# Fitting a nanobody to a YdhG-like protein

A binding site that mixes oily and polar groups poses a chemical problem: a binder must cover the oily ones without stripping water from polar atoms that it cannot partner. This site, on a YdhG-like domain-containing protein from a Clostridiales bacterium, sets a tryptophan, a methionine and a tyrosine among charged side chains, asparagines and loop glycines.

The target sequence is: MEEKKKLETIDEYIAEYPAELQVKMQELREFIKKCAPEATERISWGMPTFYIQGNLVHFAMNKGYIGLYPGESGVSVFIDDLADYTTTKGSIHLPLNKSMPYDLIKRIVEYRVDENKKIAQERLEKKKNKKK

The binder, a nanobody (VHH), starts as: QVQLQESGGGLVQAGGSLRLSCATSTHLSDLIIMAWFRQAPGKEREFVAVLLIGPGYTDYANSVKNRFTISRDNAKNTVYLQMNSLKPEDTAVYYCAAISYLVGEDDLEDYANWGQGTQVTVSS

Modelled complex:
């Protein structure tokens, strides 16, 4: 039995799945790119990942759903809008048998972009304050 | 605030086996990642194994691949590290760590919760 190969790109990750799941993941991937055009793509934690001044959002195929991992605030700030979805502190479960809530995903991703920029600015200010 | 408690460390002869446990104070489904790290005297803490709770993805440091296996028991809210074919080089304090949400730079600071560690000593 061949060992699972190390995946280095989102293209490689998506290619491991059946065609209908590839279409769904590629649609989500392209949508996130539109929401965060400055973000780069990578694999982190074995998952498709978008990055802008830190990890922005991850997604991964699960049995029966795509997991979206937008950070704590990406869940908590939008918790009322996520009432129809299974969530944890750091994840949103997007069932494959429901329409994707792209308007909500857009709001979450844009919020996280702004948050990452704010955090990066705060880290820069802390470094300046620690210098003599 | 997730509390993590390692157990199962000890003294073992080279070639032997140990199973480490990491009990969590929360349901594992509330976490995204559980990982094991280790730190030998005078060295930096190094990655050993990771388990992505939802999808079940696992990965291992090259030095332990095919000898160590990370696994879980959801009913006990516990993650395990099965360590086989132990070598003196595996001597270290082993820490479990957890991530409940993924934000940051993919470094040690991204792990919000750490256990106290359990000593593993492999004698030749």

Numbering runs sequentially along each chain and follows no antibody scheme. All structures and effects on binding here are computed by a predictive model, and none is measured.

At the start, the binder's Ile33, Val50, Tyr57, Ile99, Leu102 and Tyr111 gather around target Trp45. Of the three binding loops, CDR1 and CDR2 mainly supply packing, while CDR3 also makes hydrogen bonds. Each design is built from the current lead, the best sequence so far, and compared with it.

## 1. Aspartate 30 to histidine and proline 55 to threonine

Changing aspartate 30 to histidine and proline 55 to threonine gives a far poorer predicted binder. In the starting design, Asp30 in CDR1 only grazes target Thr88, while Pro55 in CDR2 rests against target Asn62. After the replacements, the model cannot place the binder reliably. Losing the rigid proline ring may loosen CDR2, but a negative charge disappears at the same time, so neither replacement can take the blame alone. The starting design remains the current lead.

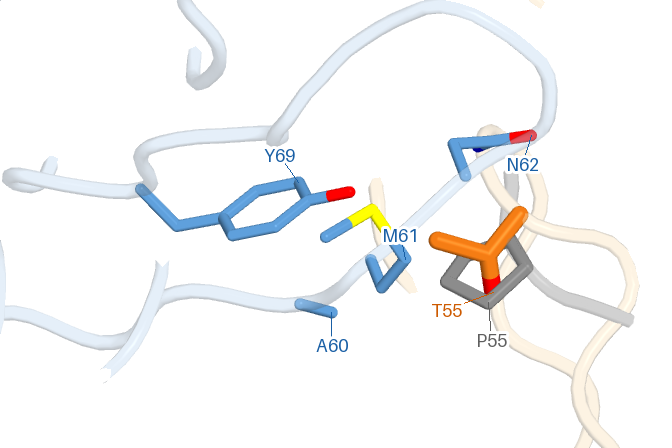
Proline 55 to threonine, with the old side chain in gray, the new one in orange, and target Ala60, Met61, Asn62 and Tyr69 in blue. These views use one predicted model apiece and draw its polar contacts as dashes; the text counts only contacts that most of the models share.

## 2. Tyrosine 101 to phenylalanine

With tyrosine 101 changed to phenylalanine, the design ranks higher. Both rings sit in CDR3 against target Glu72 and Lys89, so the contacts alone do not explain the gain. The only chemical difference is a hydroxyl, which makes no evident hydrogen bond to the target. Removing it may spare the cost of partly burying an unpaired polar group. Phe101 is carried forward in the current lead.

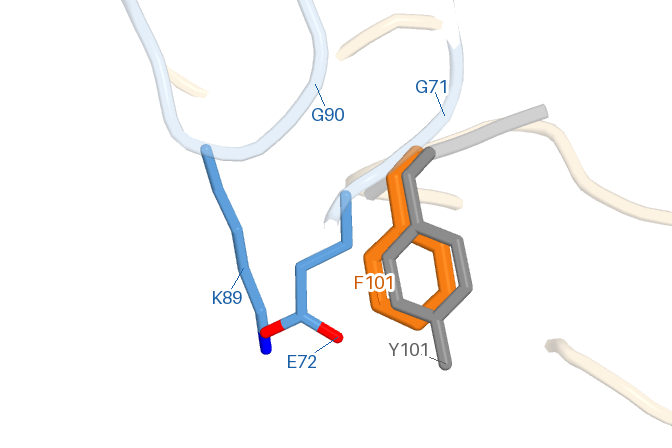
Tyrosine 101 to phenylalanine, beside target Gly71, Glu72, Lys89 and Gly90.

## 3. Tyrosine 57 to leucine

Changing tyrosine 57 to leucine makes the nanobody far less likely to bind, by the model. Tyr57 in CDR2 lies against target Trp45 and Gly46, whereas the leucine design has no dependable binding geometry. Leucine is hydrophobic, but it probably cannot match the broad, flat surface that a ring offers to a tryptophan and the adjoining backbone. Tyr57 stays.

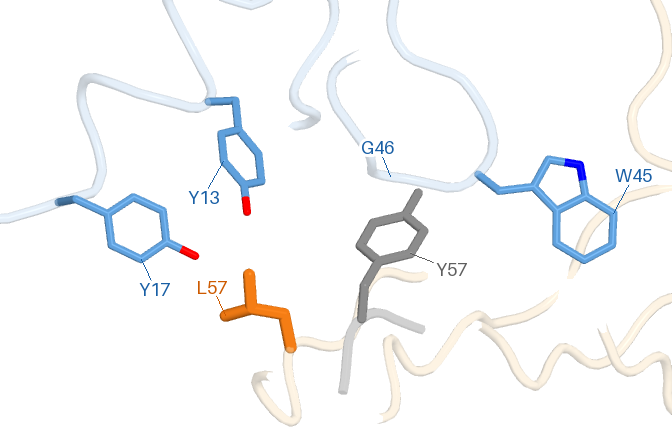
Tyrosine 57 to leucine, with target Tyr13, Tyr17, Trp45 and Gly46.

## 4. Phenylalanine 101 to methionine

The design that takes phenylalanine 101 to methionine ranks far lower. The ring that meets target Glu72 and Lys89 is gone, and the modelled complex becomes uncertain. Methionine is nonpolar and nearly as large, but it is flexible, which suggests that this position depends on a rigid, flat shape. The current lead keeps Phe101.

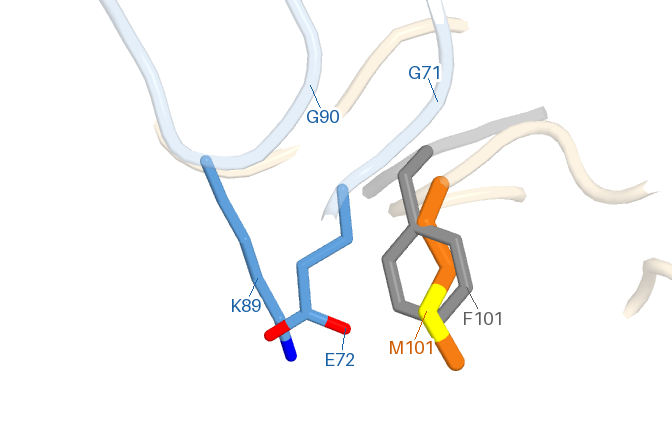
Phenylalanine 101 to methionine, near target Gly71, Glu72, Lys89 and Gly90.

## 5. Isoleucine 33 to valine

Shortening isoleucine 33 to valine yields a poorer predicted binder. This CDR1 residue contacts target Trp45 before and after, and the binder's Ile99 even gains a contact with that tryptophan relative to the current lead. Valine has one carbon fewer, so it plausibly fits the ring less snugly. A contact can survive while its quality declines, and Ile33 is retained.

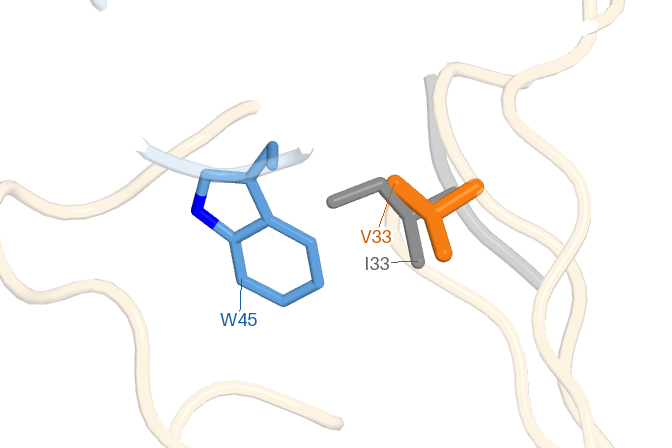
Isoleucine 33 to valine, next to target Trp45.

## 6. Tyrosine 57 to isoleucine

When tyrosine 57 goes to isoleucine, the design ranks far lower. The tyrosine's packing with target Trp45 and Gly46 gives way to an arrangement that the model cannot settle. Two differently branched aliphatic side chains have now fared alike, strengthening the inference that hydrophobicity alone is not enough here. The replacement is dropped.

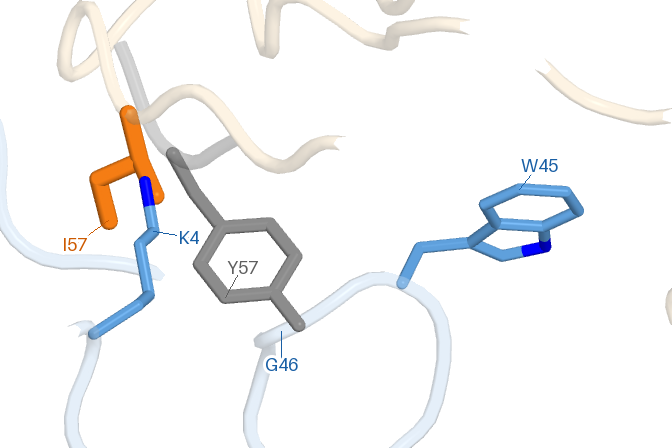
Tyrosine 57 to isoleucine, with target Lys4, Trp45 and Gly46.

## 7. Tyrosine 57 to glutamine

Changing tyrosine 57 to glutamine produces a poorer predicted binder. Gln57 loses the packing against target Trp45 and only brushes target Tyr13, Tyr17 and Gly46. Still, the drop is smaller than with leucine or isoleucine. A flat, polar amide may suit these surroundings better than a branched hydrocarbon, while falling short of the ring's coverage. The current lead is unchanged.

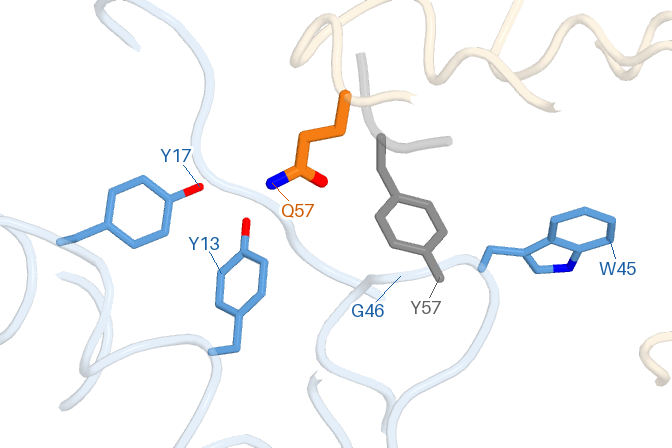
Tyrosine 57 to glutamine, among target Tyr13, Tyr17, Trp45 and Gly46.

## 8. Glutamate 105 to serine

Taking glutamate 105 to serine makes the nanobody more likely to bind, by the model. Glu105 in CDR3 leans on target Tyr51 and hydrogen-bonds to it, whereas Ser105 makes only a glancing contact with target Asn55. The contacts therefore do not account for the gain. One possibility is that immobilizing and partly dehydrating a long, charged side chain costs more than its interactions repay. Ser105 joins Phe101 in the current lead.

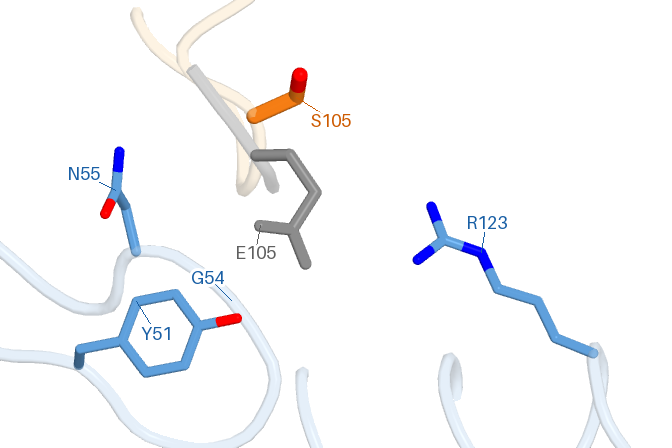
Glutamate 105 to serine, with target Tyr51, Gly54, Asn55 and Arg123.

## 9. Phenylalanine 101 to lysine and valine 103 to histidine

Together, phenylalanine 101 to lysine and valine 103 to histidine give a far poorer predicted binder. Beforehand, Phe101 meets target Glu72 and Lys89, and Val103 skims target Asn55. Afterward, no trustworthy complex emerges. Lysine could in principle pair with the target's glutamate, but it also removes the ring and brings a positive charge near the target's lysine. The bulkier histidine may contribute too, and neither replacement is kept.

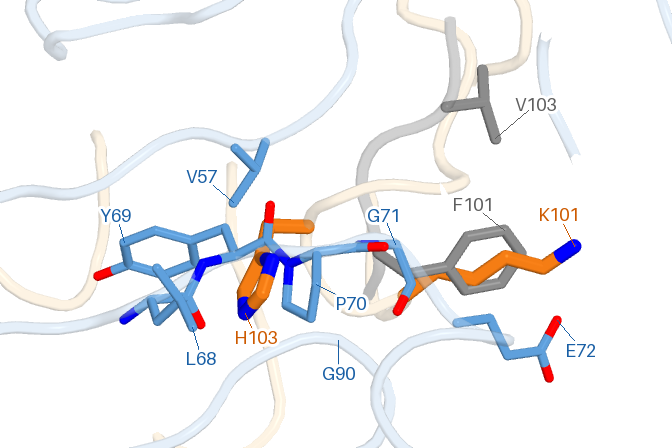
Phenylalanine 101 to lysine and valine 103 to histidine, laid onto the earlier design's pose, with target residues including Tyr69, Glu72 and Gly90.

## 10. Glycine 54 to serine

With the binder's glycine 54 changed to serine, the design ranks far lower. This CDR2 glycine hardly reaches target Asn62, yet the serine design cannot be positioned with confidence. Glycine can adopt backbone angles that are unfavorable for other residues, and the loop may need that freedom just before Pro55. The glycine stays.

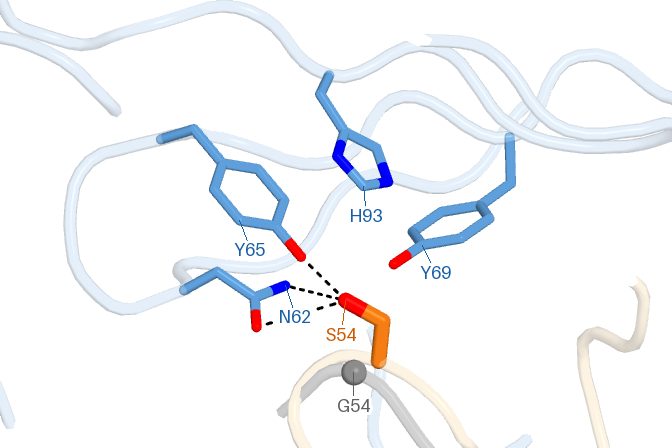
Binder glycine 54 to serine, near target Asn62, Tyr65, Tyr69 and His93.

## 11. Serine 100 to glycine

Changing serine 100 to glycine leaves the nanobody far less likely to bind, by the model. Ser100 in CDR3 rests on target Lys89 and shares a backbone hydrogen bond with target Gly90. Gly100 keeps only faint contact with both, and a salt bridge between binder Asp59 and target Lys6 also disappears. Glycine has the atoms for the same backbone bond, so its loss suggests that the more flexible loop no longer holds them in place. Ser100 is retained.

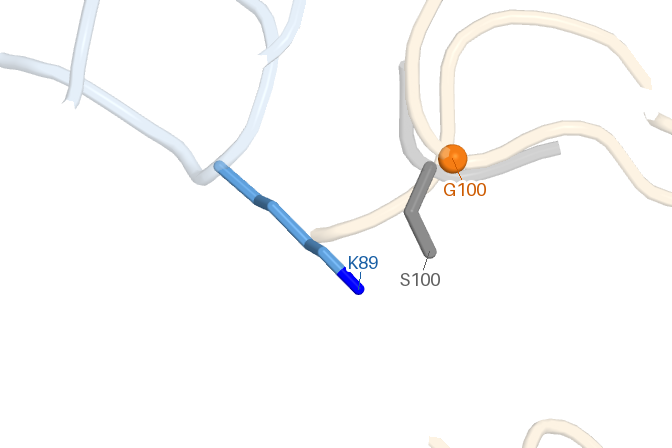
Serine 100 to glycine, beside target Lys89.

## 12. Glycine 54 to histidine

The design that changes binder glycine 54 to histidine is a far poorer predicted binder. Glycine's light touch on target Asn62 gives way to a complex too uncertain to interpret. The ring might crowd its neighbors, but since even serine fares badly, disturbance of the CDR2 backbone is a more general explanation. The current lead stands.

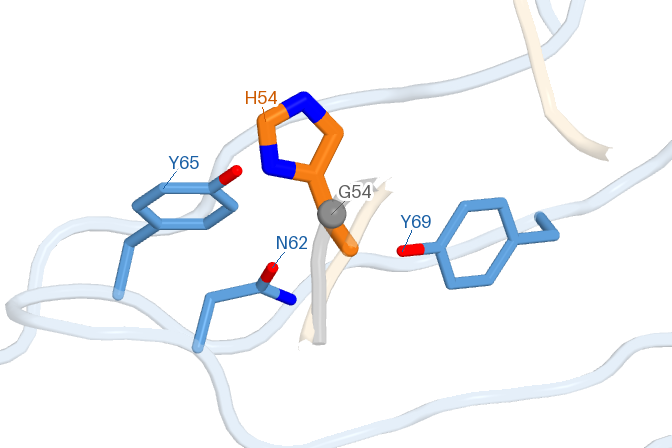
Binder glycine 54 to histidine, laid onto the earlier design's pose, with target Asn62, Tyr65 and Tyr69.

## 13. Valine 103 to threonine and glycine 104 to serine

Together, valine 103 to threonine and glycine 104 to serine give a better predicted binder. Thr103, like the similarly shaped valine, only skims target Asn55. Ser104 preserves the backbone hydrogen bond to that asparagine and adds packing against the target's Gly54. The added contact may help, as may a more polar CDR3 surface beside a polar target loop, but the two effects cannot be separated. Both replacements enter the current lead.

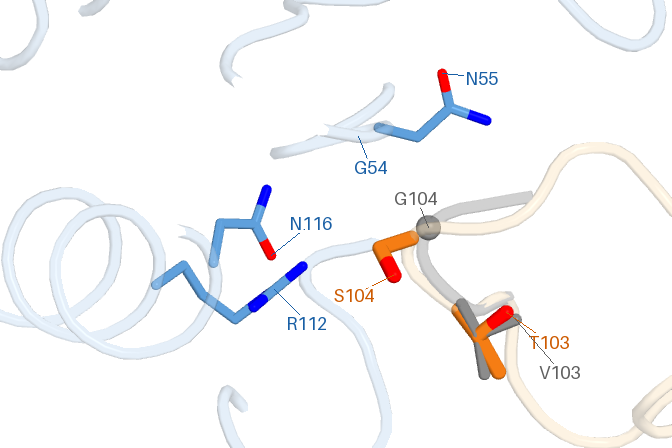
Valine 103 to threonine and glycine 104 to serine, with target Gly54, Asn55, Arg112 and Asn116.

## 14. Glycine 54 to leucine

When binder glycine 54 goes to leucine, the design ranks far lower. Leu54 comes just within reach of target Tyr65 and Tyr69 as well as Asn62, but settles firmly against none of them. Small polar, aromatic and aliphatic replacements have all done badly, suggesting that the loop's shape leaves little allowance for a side chain. Glycine is kept.

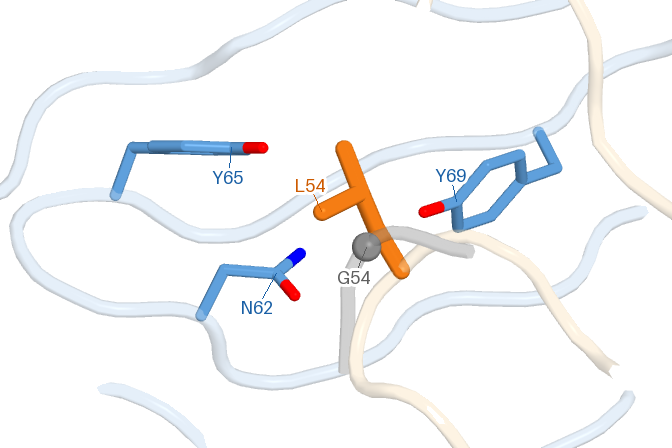
Binder glycine 54 to leucine, near target Asn62, Tyr65 and Tyr69.

## 15. Aspartate 106 to glutamate

Lengthening aspartate 106 to glutamate leaves the ranking about the same. Asp106 in CDR3 hydrogen-bonds to target Asn55, while Glu106 instead forms a salt bridge with target Arg42 and lies against target Tyr51. Elsewhere, binder Ser100 loses its packing with target Lys89. The gains and losses appear to cancel, so a new salt bridge need not mean progress. The current lead keeps Asp106.

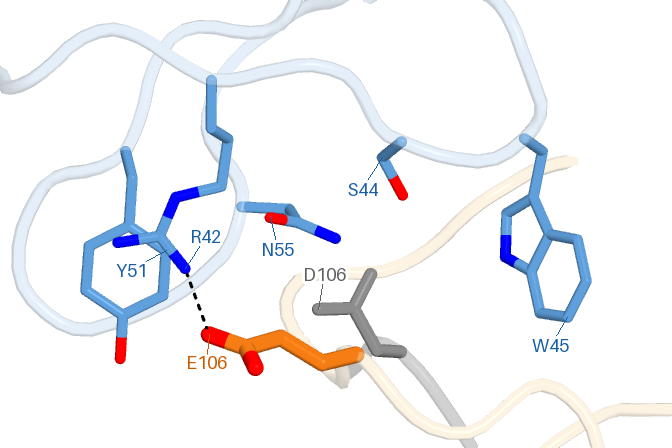
Aspartate 106 to glutamate, among target Arg42, Ser44, Trp45, Tyr51 and Asn55.

## 16. Leucine 102 to glutamate

Changing leucine 102 to glutamate makes binding far less likely, by the model. Leu102 in CDR3 nestles against target His58, and the glutamate design finds no convincing placement. Although glutamate can pair with histidine, the likelier effect here is to put a charge where a nonpolar side chain was sheltered from water. Leu102 stays.

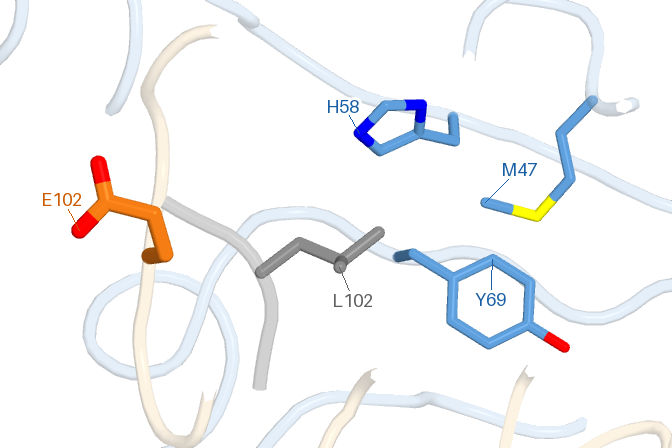
Leucine 102 to glutamate, with target Met47, His58 and Tyr69.

## 17. Serine 29 to asparagine

With serine 29 changed to asparagine, the design ranks roughly level with the current lead. Either side chain makes only marginal contact with target Thr88. This CDR1 position seems to lie at the rim of the interface, where one small polar residue can stand in for another. The replacement is not carried forward.

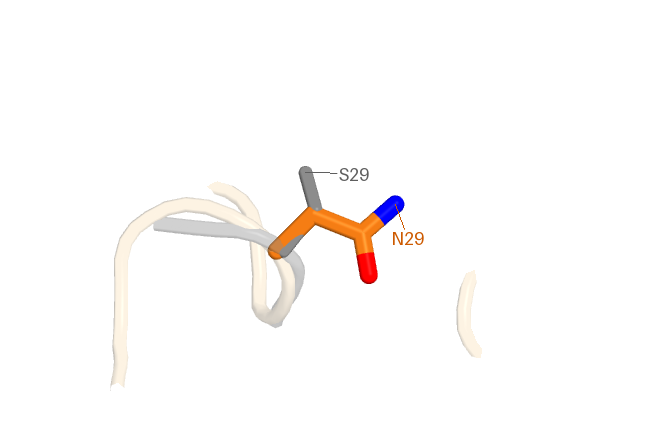
Serine 29 to asparagine, with no target residue close enough to be drawn.

## 18. Proline 55 to glycine

Taking proline 55 to glycine results in a poorer predicted binder. Pro55 sits against target Asn62, whereas Gly55 merely grazes target Met61 and Asn62. Binder Ser100 also loses its packing with target Lys89, although design 15 shares that loss without falling in rank. Proline probably supplies both contact surface and stiffness to CDR2, and it is retained.

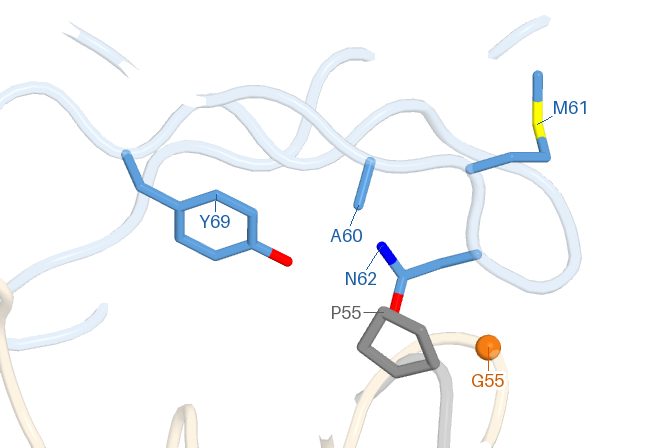
Proline 55 to glycine, beside target Ala60, Met61, Asn62 and Tyr69.

## The resulting nanobody

Design 13 is the best overall and ranks far higher than the start. Its replacements all lie in CDR3: tyrosine 101 to phenylalanine, valine 103 to threonine, glycine 104 to serine and glutamate 105 to serine. The model is confident in its interface, though whether it really binds is unknown.

Its sequence is: QVQLQESGGGLVQAGGSLRLSCATSTHLSDLIIMAWFRQAPGKEREFVAVLLIGPGYTDYANSVKNRFTISRDNAKNTVYLQMNSLKPEDTAVYYCAAISFLTSSDDLEDYANWGQGTQVTVSS

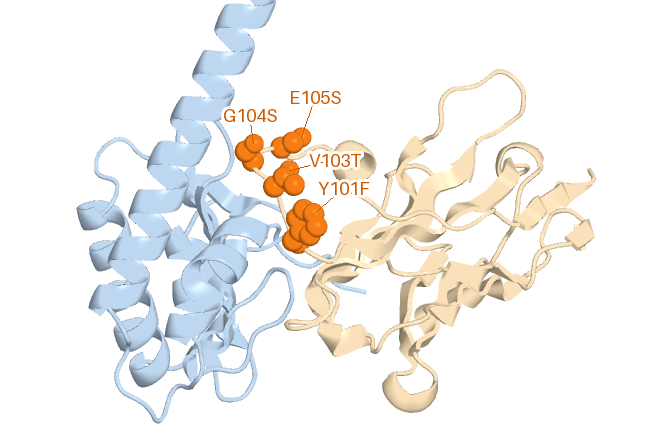
The whole final complex, with the target in pale blue, the binder in pale orange and the side chains that differ from the start as orange spheres.

## What this target wants from a binder

The predictions favor close nonpolar packing around target Trp45, supplied in the best design by binder Ile33, Val50, Tyr57 and Leu108. Nearby, binder Leu52 covers target Met47, binder Ile32 meets target Tyr69 and Gly90, and binder Leu102 meets target His58. Shape appears to matter, since the model prefers aromatic rings at two binder positions: tyrosine at 57, and phenylalanine at 101 against target Glu72 and Lys89.

For the polar parts of the site, the predictions favor backbone hydrogen bonds from binder Ser100 to target Gly90 and from binder Ser104 to target Asn55. Small hydroxyl-bearing residues suit binder positions 103 to 105, although Thr103 and Ser104 are supported only as a pair. Either acidic residue serves at 106.

The predictions argue against aliphatic or amide substitutes for the binder's Tyr57, methionine at 101, a shorter side chain at 33 and a negative charge at 102. They also favor leaving the binder's Gly54, Pro55 and Ser100 alone, probably because these small residues hold the loops in the shape that presents the larger side chains to the target.